User: How can a nanobody grip a patch of a bacterial toxin where greasy side chains lie among charged ones and exposed backbone? Both chains are numbered sequentially, without antibody numbering.

Target: MKDIRWNTEKNQKLIDERGISFENIVDYLERGEILEVFDHPNQDKYKAQKVFSIQITDYVYLVPFVETESEIFLKTIIPSRQATKKHRGGK

Starting nanobody: QVQLVESGGGLVQPRGSLRLSCAASGFTTEIFSTSWYRQAPGKEREMVSTINGVLRSPNYSDSVKGRFTISRDNAKNTVYLHMNSLKPEDTAVYYCNARAGYLNPWGQGTQVTVSS

Structure prediction before any mutation:
């Protein structure tokens, strides 16, 4: 089983600025409520980084992460208008 | 088009073992979790075990912990439920369920009967 970790200061900024936290994301990951996983588009700069696509209410959030055998490290939570539009059009 | 097919059910004596299979086909997106549920006559469907494809963590109901093991074979796109130390109260129809993006399909079920 992999531990899920994140930067505590970054988590607080996300709560303060956007009202969303890495704990919220963990709830979706534990339930398997994930739309897709893809490689970070800039692999030259963010080697081995992947992105979860997760719908929370009416919006899709992109959650970049790094993964090892024992750990998933969440980097940030980005609301995405284009990902929201993409998944609404697919439904 | 997406499909889950359970197999491996049957009649078994108490303390016996069975292996159930849930074979997935037709999925164009990744399956992020697969669960086994069971329903005995006159009872509600209950969760037995779940395997999370991202966290790779198995989860079990209290009634089956230590006796059942869930595993996944990615090459075969199949999830297994290894049932050991079977008891008459494990008698039920066993269903698999998957989460793959917006899709949440169920299989048709396989009967497990443990004789008393």
């Amino acid at each position: 089983m992999k531990d899920i970790r994140w930067n505590t200061e970054k988590n607080q900024k996300l709560i303060d600025e956007r009202g969303i936290s890495f704990e919220n994301i963990v709830d979706y990951l534990e339930r398997g409520e994930i739309l897709e996983v893809f490689d970070h588009p800039n692999q030259d700069k963010y080697k081995a980084q992947k992105v979860f696509s997760i719908q929370i209410t009416d919006y899709v959030y992109l959650v970049p992460f790094v993964e090892t055998e024992s750990e998933i490290f969440l980097k940030t939570i980005i609301p995405s208008r284009q990902a929201t539009k993409k998944h609404r059009g697919g439904k | 088009q997406v499909q889950l097919v359970e197999s491996g059910g049957g009649l078994v004596q108490p303390r016996g073992s069975l292996r159930l299979s849930c074979a997935a086909s037709g999925f164009t997106t990744e399956i992020f979790s697969t669960s086994w549920y069971r329903q005995a006559p006159g009872k509600e469907r209950e969760m037995v075990s779940t395997i999370n494809g991202v966290l790779r963590s198995p989860n079990y109901s209290d009634s089956v912990k230590g006796r059942f093991t869930i595993s996944r074979d990615n090459a075969k796109n199949t999830v297994y439920l290894h049932m050991n130390s079977l008891k008459p109260e494990d008698t039920a129809v066993y269903y698999c369920n998957a989460r793959a993006g917006y899709l949440n399909p169920w299989g048709q079920g396989t009967q497990v009967t443990v004789s008393s």

Expert: It must bury nonpolar surface while finding partners for the polar groups it covers. All structures and effects on binding here are computed, not measured. Each step mutates the reference, the best nanobody so far.

User: Ser33 in CDR1 only grazes target Arg31 and Gly32. Does S33Y leave affinity intact?

Expert: Predicted affinity actually increases, making this the reference. Tyr33 lies against both residues, and binder Arg99 gains a hydrogen bond to the target's Arg31 backbone. The ring probably covers surface that serine cannot reach.

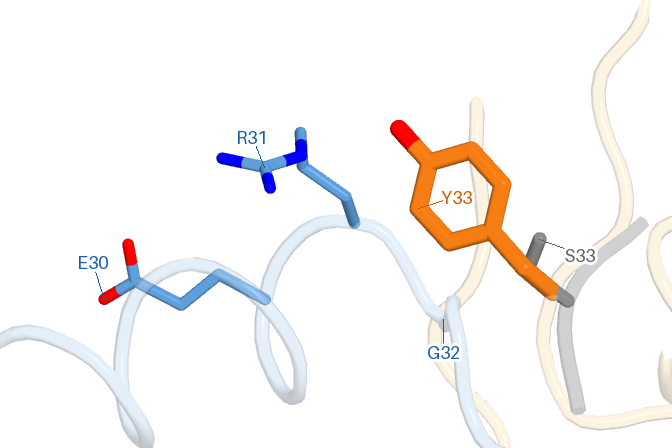
S33Y beside target Glu30, Arg31 and Gly32, with the old side chain gray, the new orange and the target blue. These views use one predicted model apiece and draw its polar contacts as dashes; the discussion ignores those that don't recur across predictions.

User: Phe32 in CDR1 rests on target Gly32, Ile34, Glu36 and Val37. Tyr102 in CDR3 meets target Leu35, His87 and Lys91, and both touches and hydrogen-bonds to Gln55. How does F32Y+Y102K affect the favourability of binding?

Expert: It is essentially unaffected in the prediction, so the reference stays. Tyr32 trades target Gly32 for a hydrogen bond to the Val37 backbone. Lys102 loses Gln55 and Lys91 but bonds to the His87 backbone. Gains and losses may cancel.

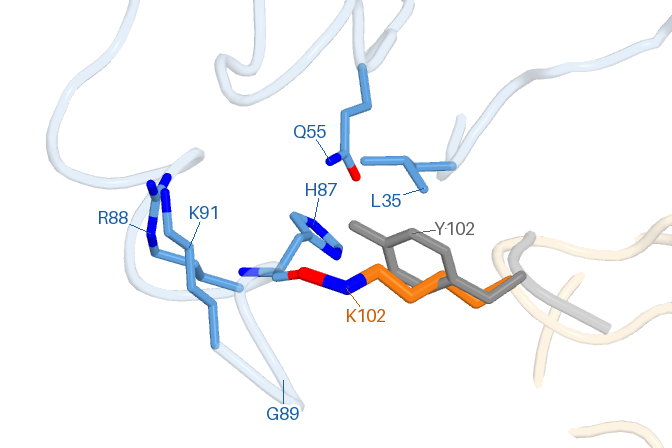
Y102K with target Leu35, Gln55, His87 and Lys91.

User: Tyr33 covers target Arg31 and Gly32. Does Y33F compromise binding?

Expert: No, it is predicted to match the reference, which stays. Phenylalanine covers the same residues, suggesting that the ring matters and the hydroxyl is dispensable.

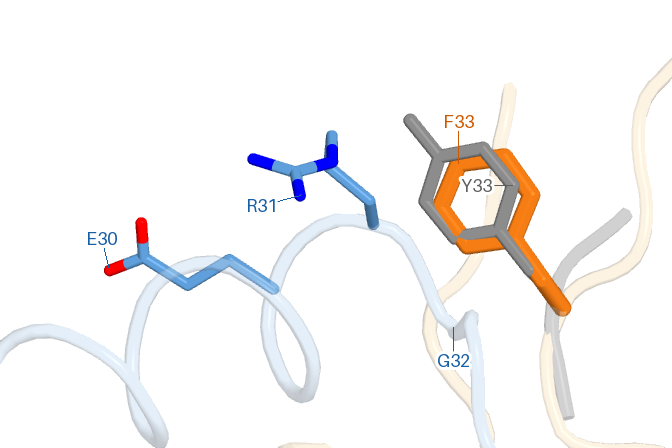
Y33F beside target Glu30, Arg31 and Gly32.

User: Arg56 in CDR2 brushes target Met1. Is R56G harmful or helpful to the complex?

Expert: Helpful, as modelled, and it is carried forward. Gly56 also just brushes Met1, and binder Tyr102 loses its packing against target Gln55. These contacts don't explain the gain, though glycine might ease the loop's backbone.

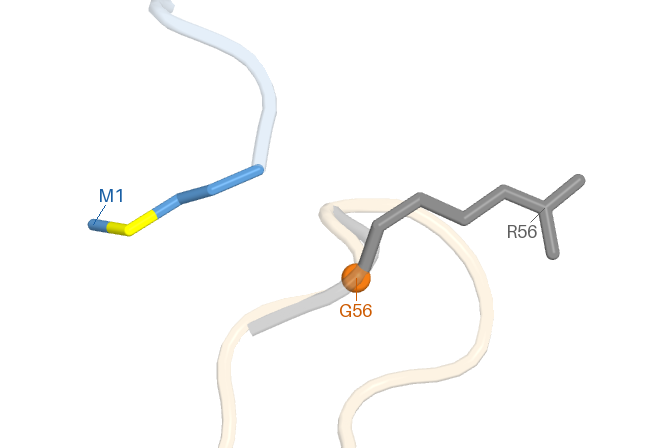
R56G near target Met1.

User: Val54 in CDR2 sits against target Ile34 and Phe52. Is the V54G variant predicted to bind more strongly?

Expert: No, it appears to bind far more weakly, with no reliable placement on the target. Removing the side chain probably leaves a hydrophobic gap and loosens the loop. Valine stays.

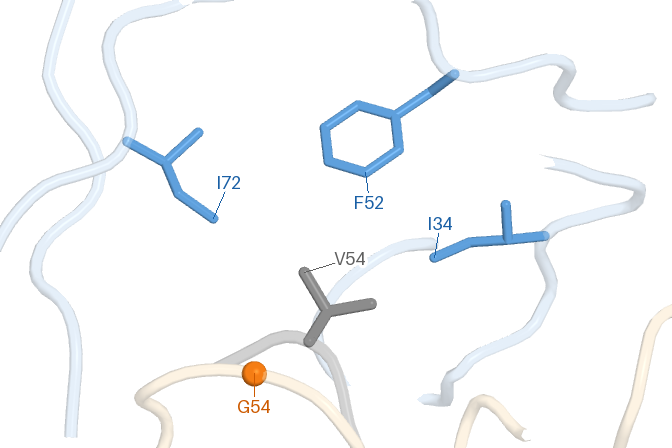
V54G laid onto the earlier design's pose, with target Ile34, Phe52 and Ile72.

User: Pro58 in CDR2 has no lasting target contact. Tyr102 touches target Leu35, His87 and Lys91, and hydrogen-bonds to Gln55 and the His87 backbone. Does affinity survive P58L+Y102R?

Expert: Predicted affinity rises, and both mutations enter the reference. Leu58 makes no lasting contact either, while Arg102 keeps tyrosine's partners except Lys91. Binder Leu55 now reaches target Leu29, and binder Arg99 forms a salt bridge with target Glu33. The loops may settle better, but neither mutation can be credited alone.

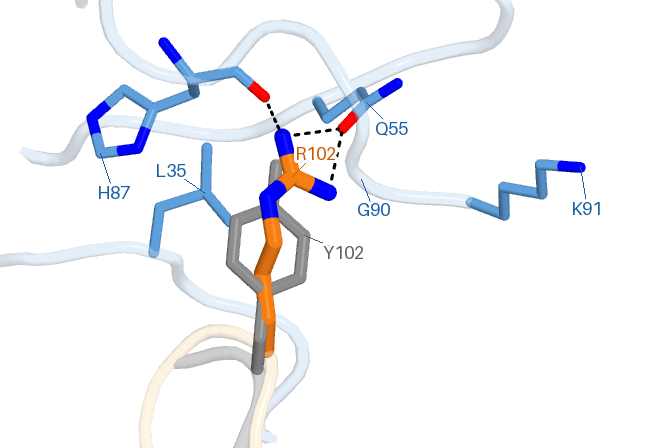
Y102R with target Leu35, Gln55, His87 and Lys91.

User: Glu30 in CDR1 skims target Val37. What does E30P do to the favourability of binding?

Expert: The computed value hardly moves, and the reference stands. Pro30 has no consistent contact, so this position seems peripheral.

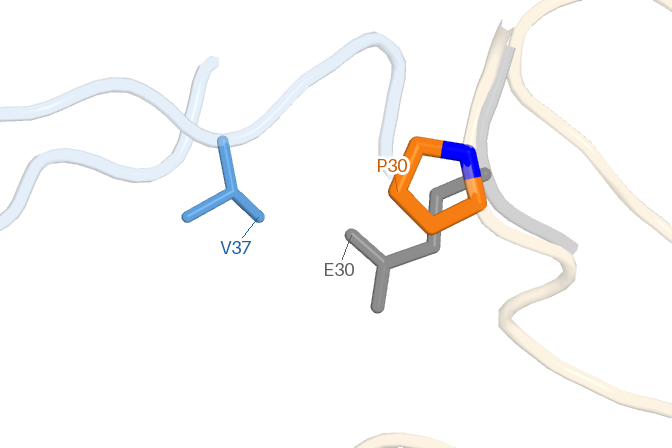
E30P near target Val37.

User: Back to Val54, against target Ile34 and Phe52. Does V54F compromise binding?

Expert: Yes, predicted binding weakens, so valine remains. Phe54 keeps both partners and adds target Leu29, Val37, Phe65 and Ile72. More contact need not mean a better fit: the ring may be too bulky to sit here without strain.

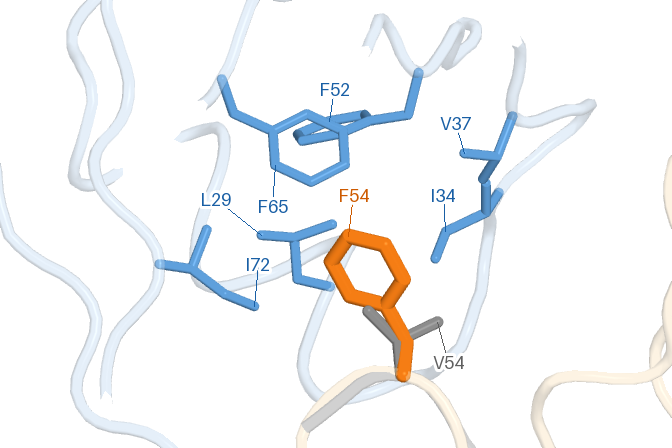
V54F among target Leu29, Ile34, Val37, Phe52, Phe65 and Ile72.

User: Arg102 lies against target Leu35 and His87, hydrogen-bonding to Gln55 and the His87 backbone. Does R102I harm or help?

Expert: Neither; it is roughly neutral in the prediction, and arginine stays. Ile102 loses those bonds and only grazes Leu35. Such exposed hydrogen bonds may be worth little, since water can replace them.

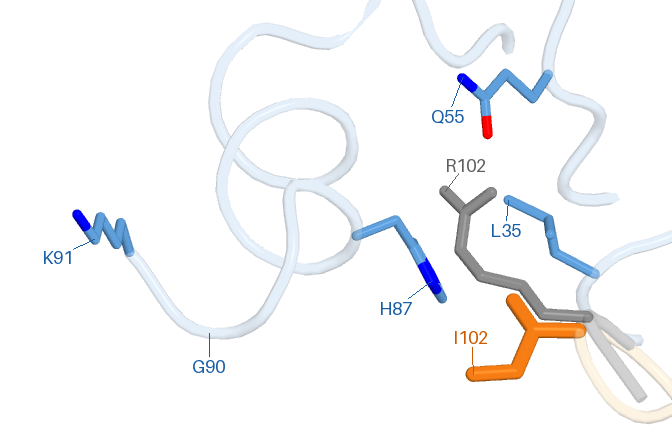
R102I with target Leu35, Gln55 and His87.

User: Leu55 in CDR2 pairs its backbone with target Lys2 and nestles against Ile4, Leu29 and Glu30. Gly101 in CDR3 pairs its backbone with target Ile34. Should L55I+G101M bind more strongly?

Expert: No, it is predicted to bind much more weakly and is set aside. Ile55 keeps Lys2 and Glu30 but loses Ile4 and Leu29. Met101 loses the backbone bond, merely brushing target Leu35, Glu36 and His87, and binder Arg102 lets go of target Gln55. Either altered branching or added bulk could be responsible.

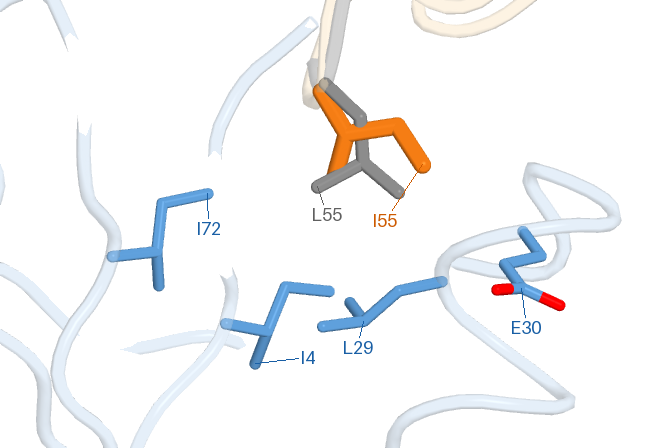
L55I with target Ile4, Leu29, Glu30 and Ile72.

User: Tyr33 covers target Arg31 and Gly32, while Asn52 in CDR2 hydrogen-bonds to the backbone of target Leu29 and Glu30. Does Y33N+N52D leave affinity intact?

Expert: No, predicted affinity drops sharply, no dependable pose emerges, and the reference holds. Asn33 lacks the ring, and aspartate cannot donate hydrogen bonds to the carbonyls likely exposed on this target helix. Either could explain the loss.

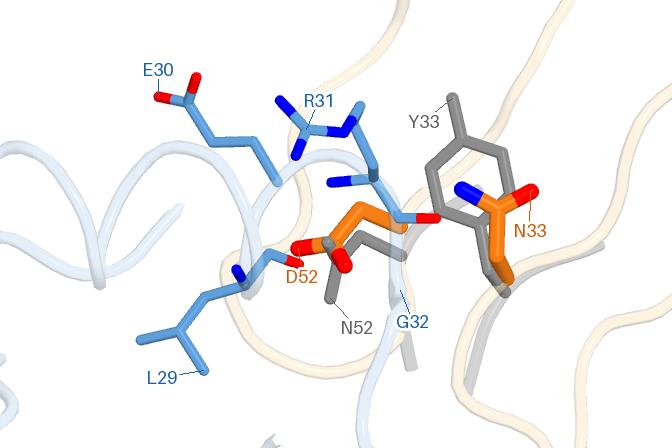
Y33N+N52D with target Leu29, Glu30, Arg31 and Gly32.

User: Phe32 rests on target Gly32, Ile34, Glu36 and Val37, and Val54 on Ile34 and Phe52. How does F32D+V54I affect the favourability of binding?

Expert: It falls steeply in the prediction, leaving the pose uncertain, so neither is kept. Asp32 would put negative charge beside greasy residues and target Glu36, while Ile54 might crowd its site. Their effects cannot be separated.

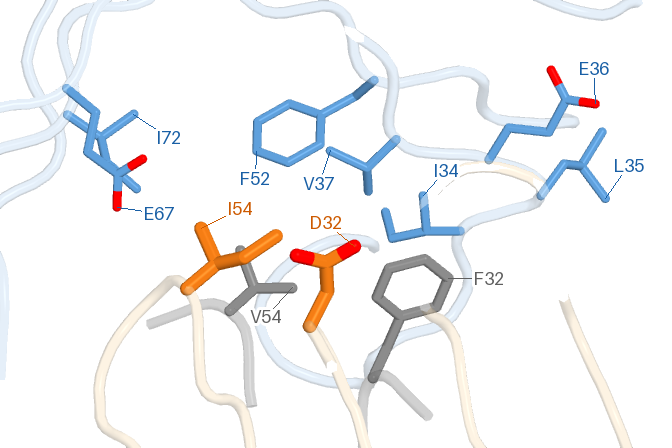
F32D+V54I with target Ile34, Glu36, Val37 and Phe52.

User: Leu55 bonds to the backbone of target Lys2 and touches Ile4, Leu29 and Glu30. Does L55F compromise binding?

Expert: Yes, severely, according to the prediction, which yields no convincing arrangement. The rigid ring probably cannot fit where leucine does, so hydrophobicity alone seems insufficient. Leucine stays.

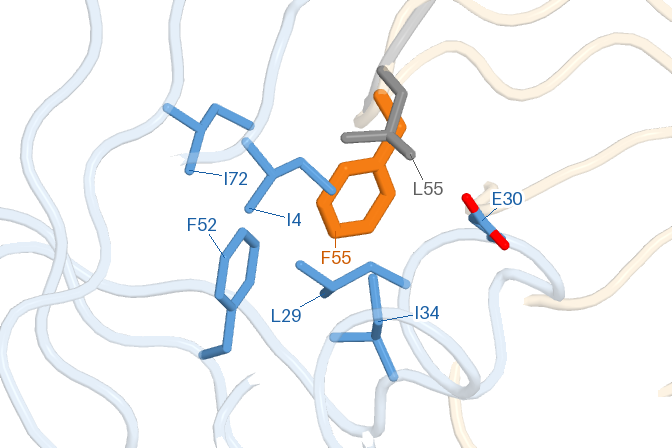
L55F laid onto the earlier design's pose, with target Ile4, Leu29, Glu30 and Ile34.

User: Phe32 spans target Gly32, Ile34, Glu36 and Val37. Is F32I harmful or helpful?

Expert: Harmful, as modelled, so phenylalanine stays. Ile32 reaches only Gly32 and Ile34. Binder Arg99 also loses its salt bridge to target Glu33, and binder Gly101 its backbone bond to target Ile34. A broad ring here may help hold CDR3 in register.

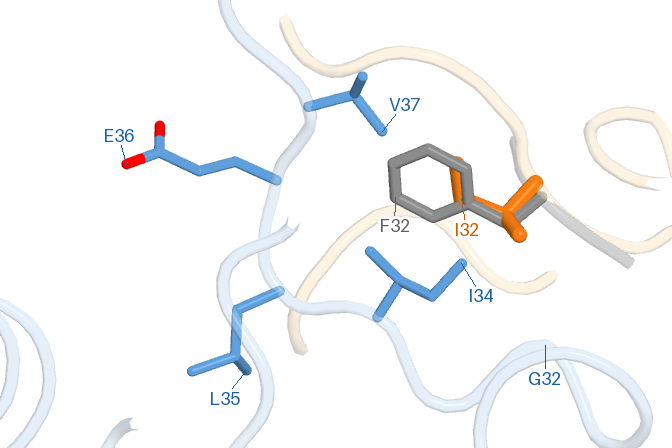
F32I with target Gly32, Ile34, Glu36 and Val37.

User: Gly56 brushes target Met1. Arg102 touches target Leu35 and His87 and bonds to Gln55 and the His87 backbone. Is G56W+R102N predicted to bind more strongly?

Expert: No, it appears weaker, and the reference is unchanged. Trp56 pairs its backbone with target Met1 and meets Lys2 and Glu69, while Asn102 only skims Leu35 and His87. Since isoleucine is tolerated at 102, lost hydrogen bonds there seem an incomplete explanation, and either mutation could be responsible.

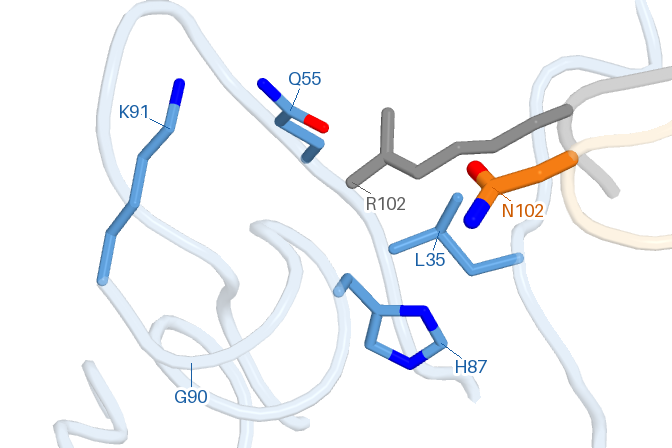
R102N with target Leu35, Gln55 and His87.

User: Gly101 makes a backbone hydrogen bond with target Ile34. Does G101R preserve affinity?

Expert: No, predicted affinity plunges, and glycine stays. Arg101 forms a salt bridge with target Glu36 but approaches the like-charged Lys86. The backbone bond disappears, and binder Arg102 leaves target His87. Methionine at 101 also lacks that backbone bond, suggesting that a large side chain prevents the close approach.

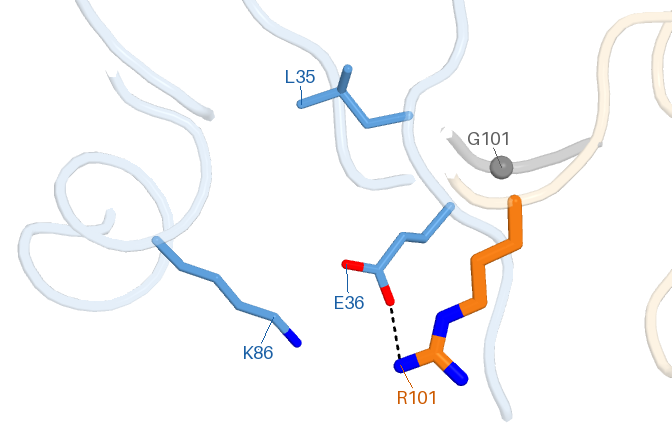
G101R with target Leu35, Glu36 and Lys86, the old binder laid onto the new pose.

User: Which design comes out best?

Expert: The one carrying S33Y+R56G+P58L+Y102R, predicted to bind far better than the start, with a confidently modelled interface.

Final nanobody: QVQLVESGGGLVQPRGSLRLSCAASGFTTEIFYTSWYRQAPGKEREMVSTINGVLGSLNYSDSVKGRFTISRDNAKNTVYLHMNSLKPEDTAVYYCNARAGRLNPWGQGTQVTVSS

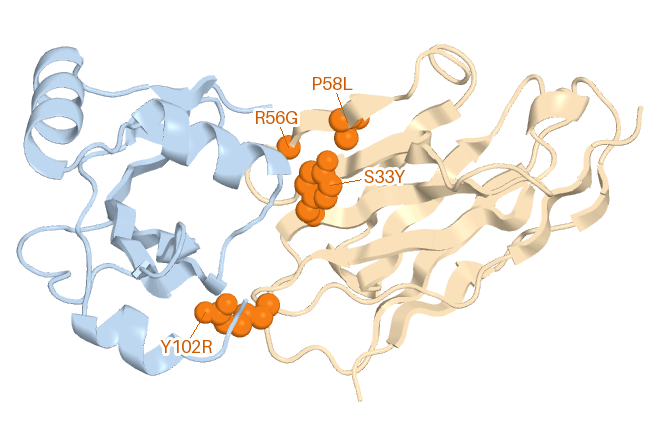
The final complex, with the target pale blue, the binder pale orange and side chains that differ from the start as orange spheres.

User: What does this target want from a binder?

Expert: The predictions favor aromatic rings at binder positions 32 and 33, over the target's stretch from Arg31 to Val37. They favor closely fitted aliphatic side chains in CDR2: Val54 against target Ile34 and Phe52, and Leu55 against Ile4 and Leu29. Gly101 lets the binder's backbone meet that of target Ile34.

Binder Asn52 bonds to the target helix's backbone and Arg99 pairs with target Glu33, though neither is varied alone. Glycine is preferred to arginine at 56, while positions 30 and 102 tolerate some variety.

The predictions argue against losing the ring at 32, glycine at 54, phenylalanine at 54 or 55, and bulk at 101, even when it brings a salt bridge.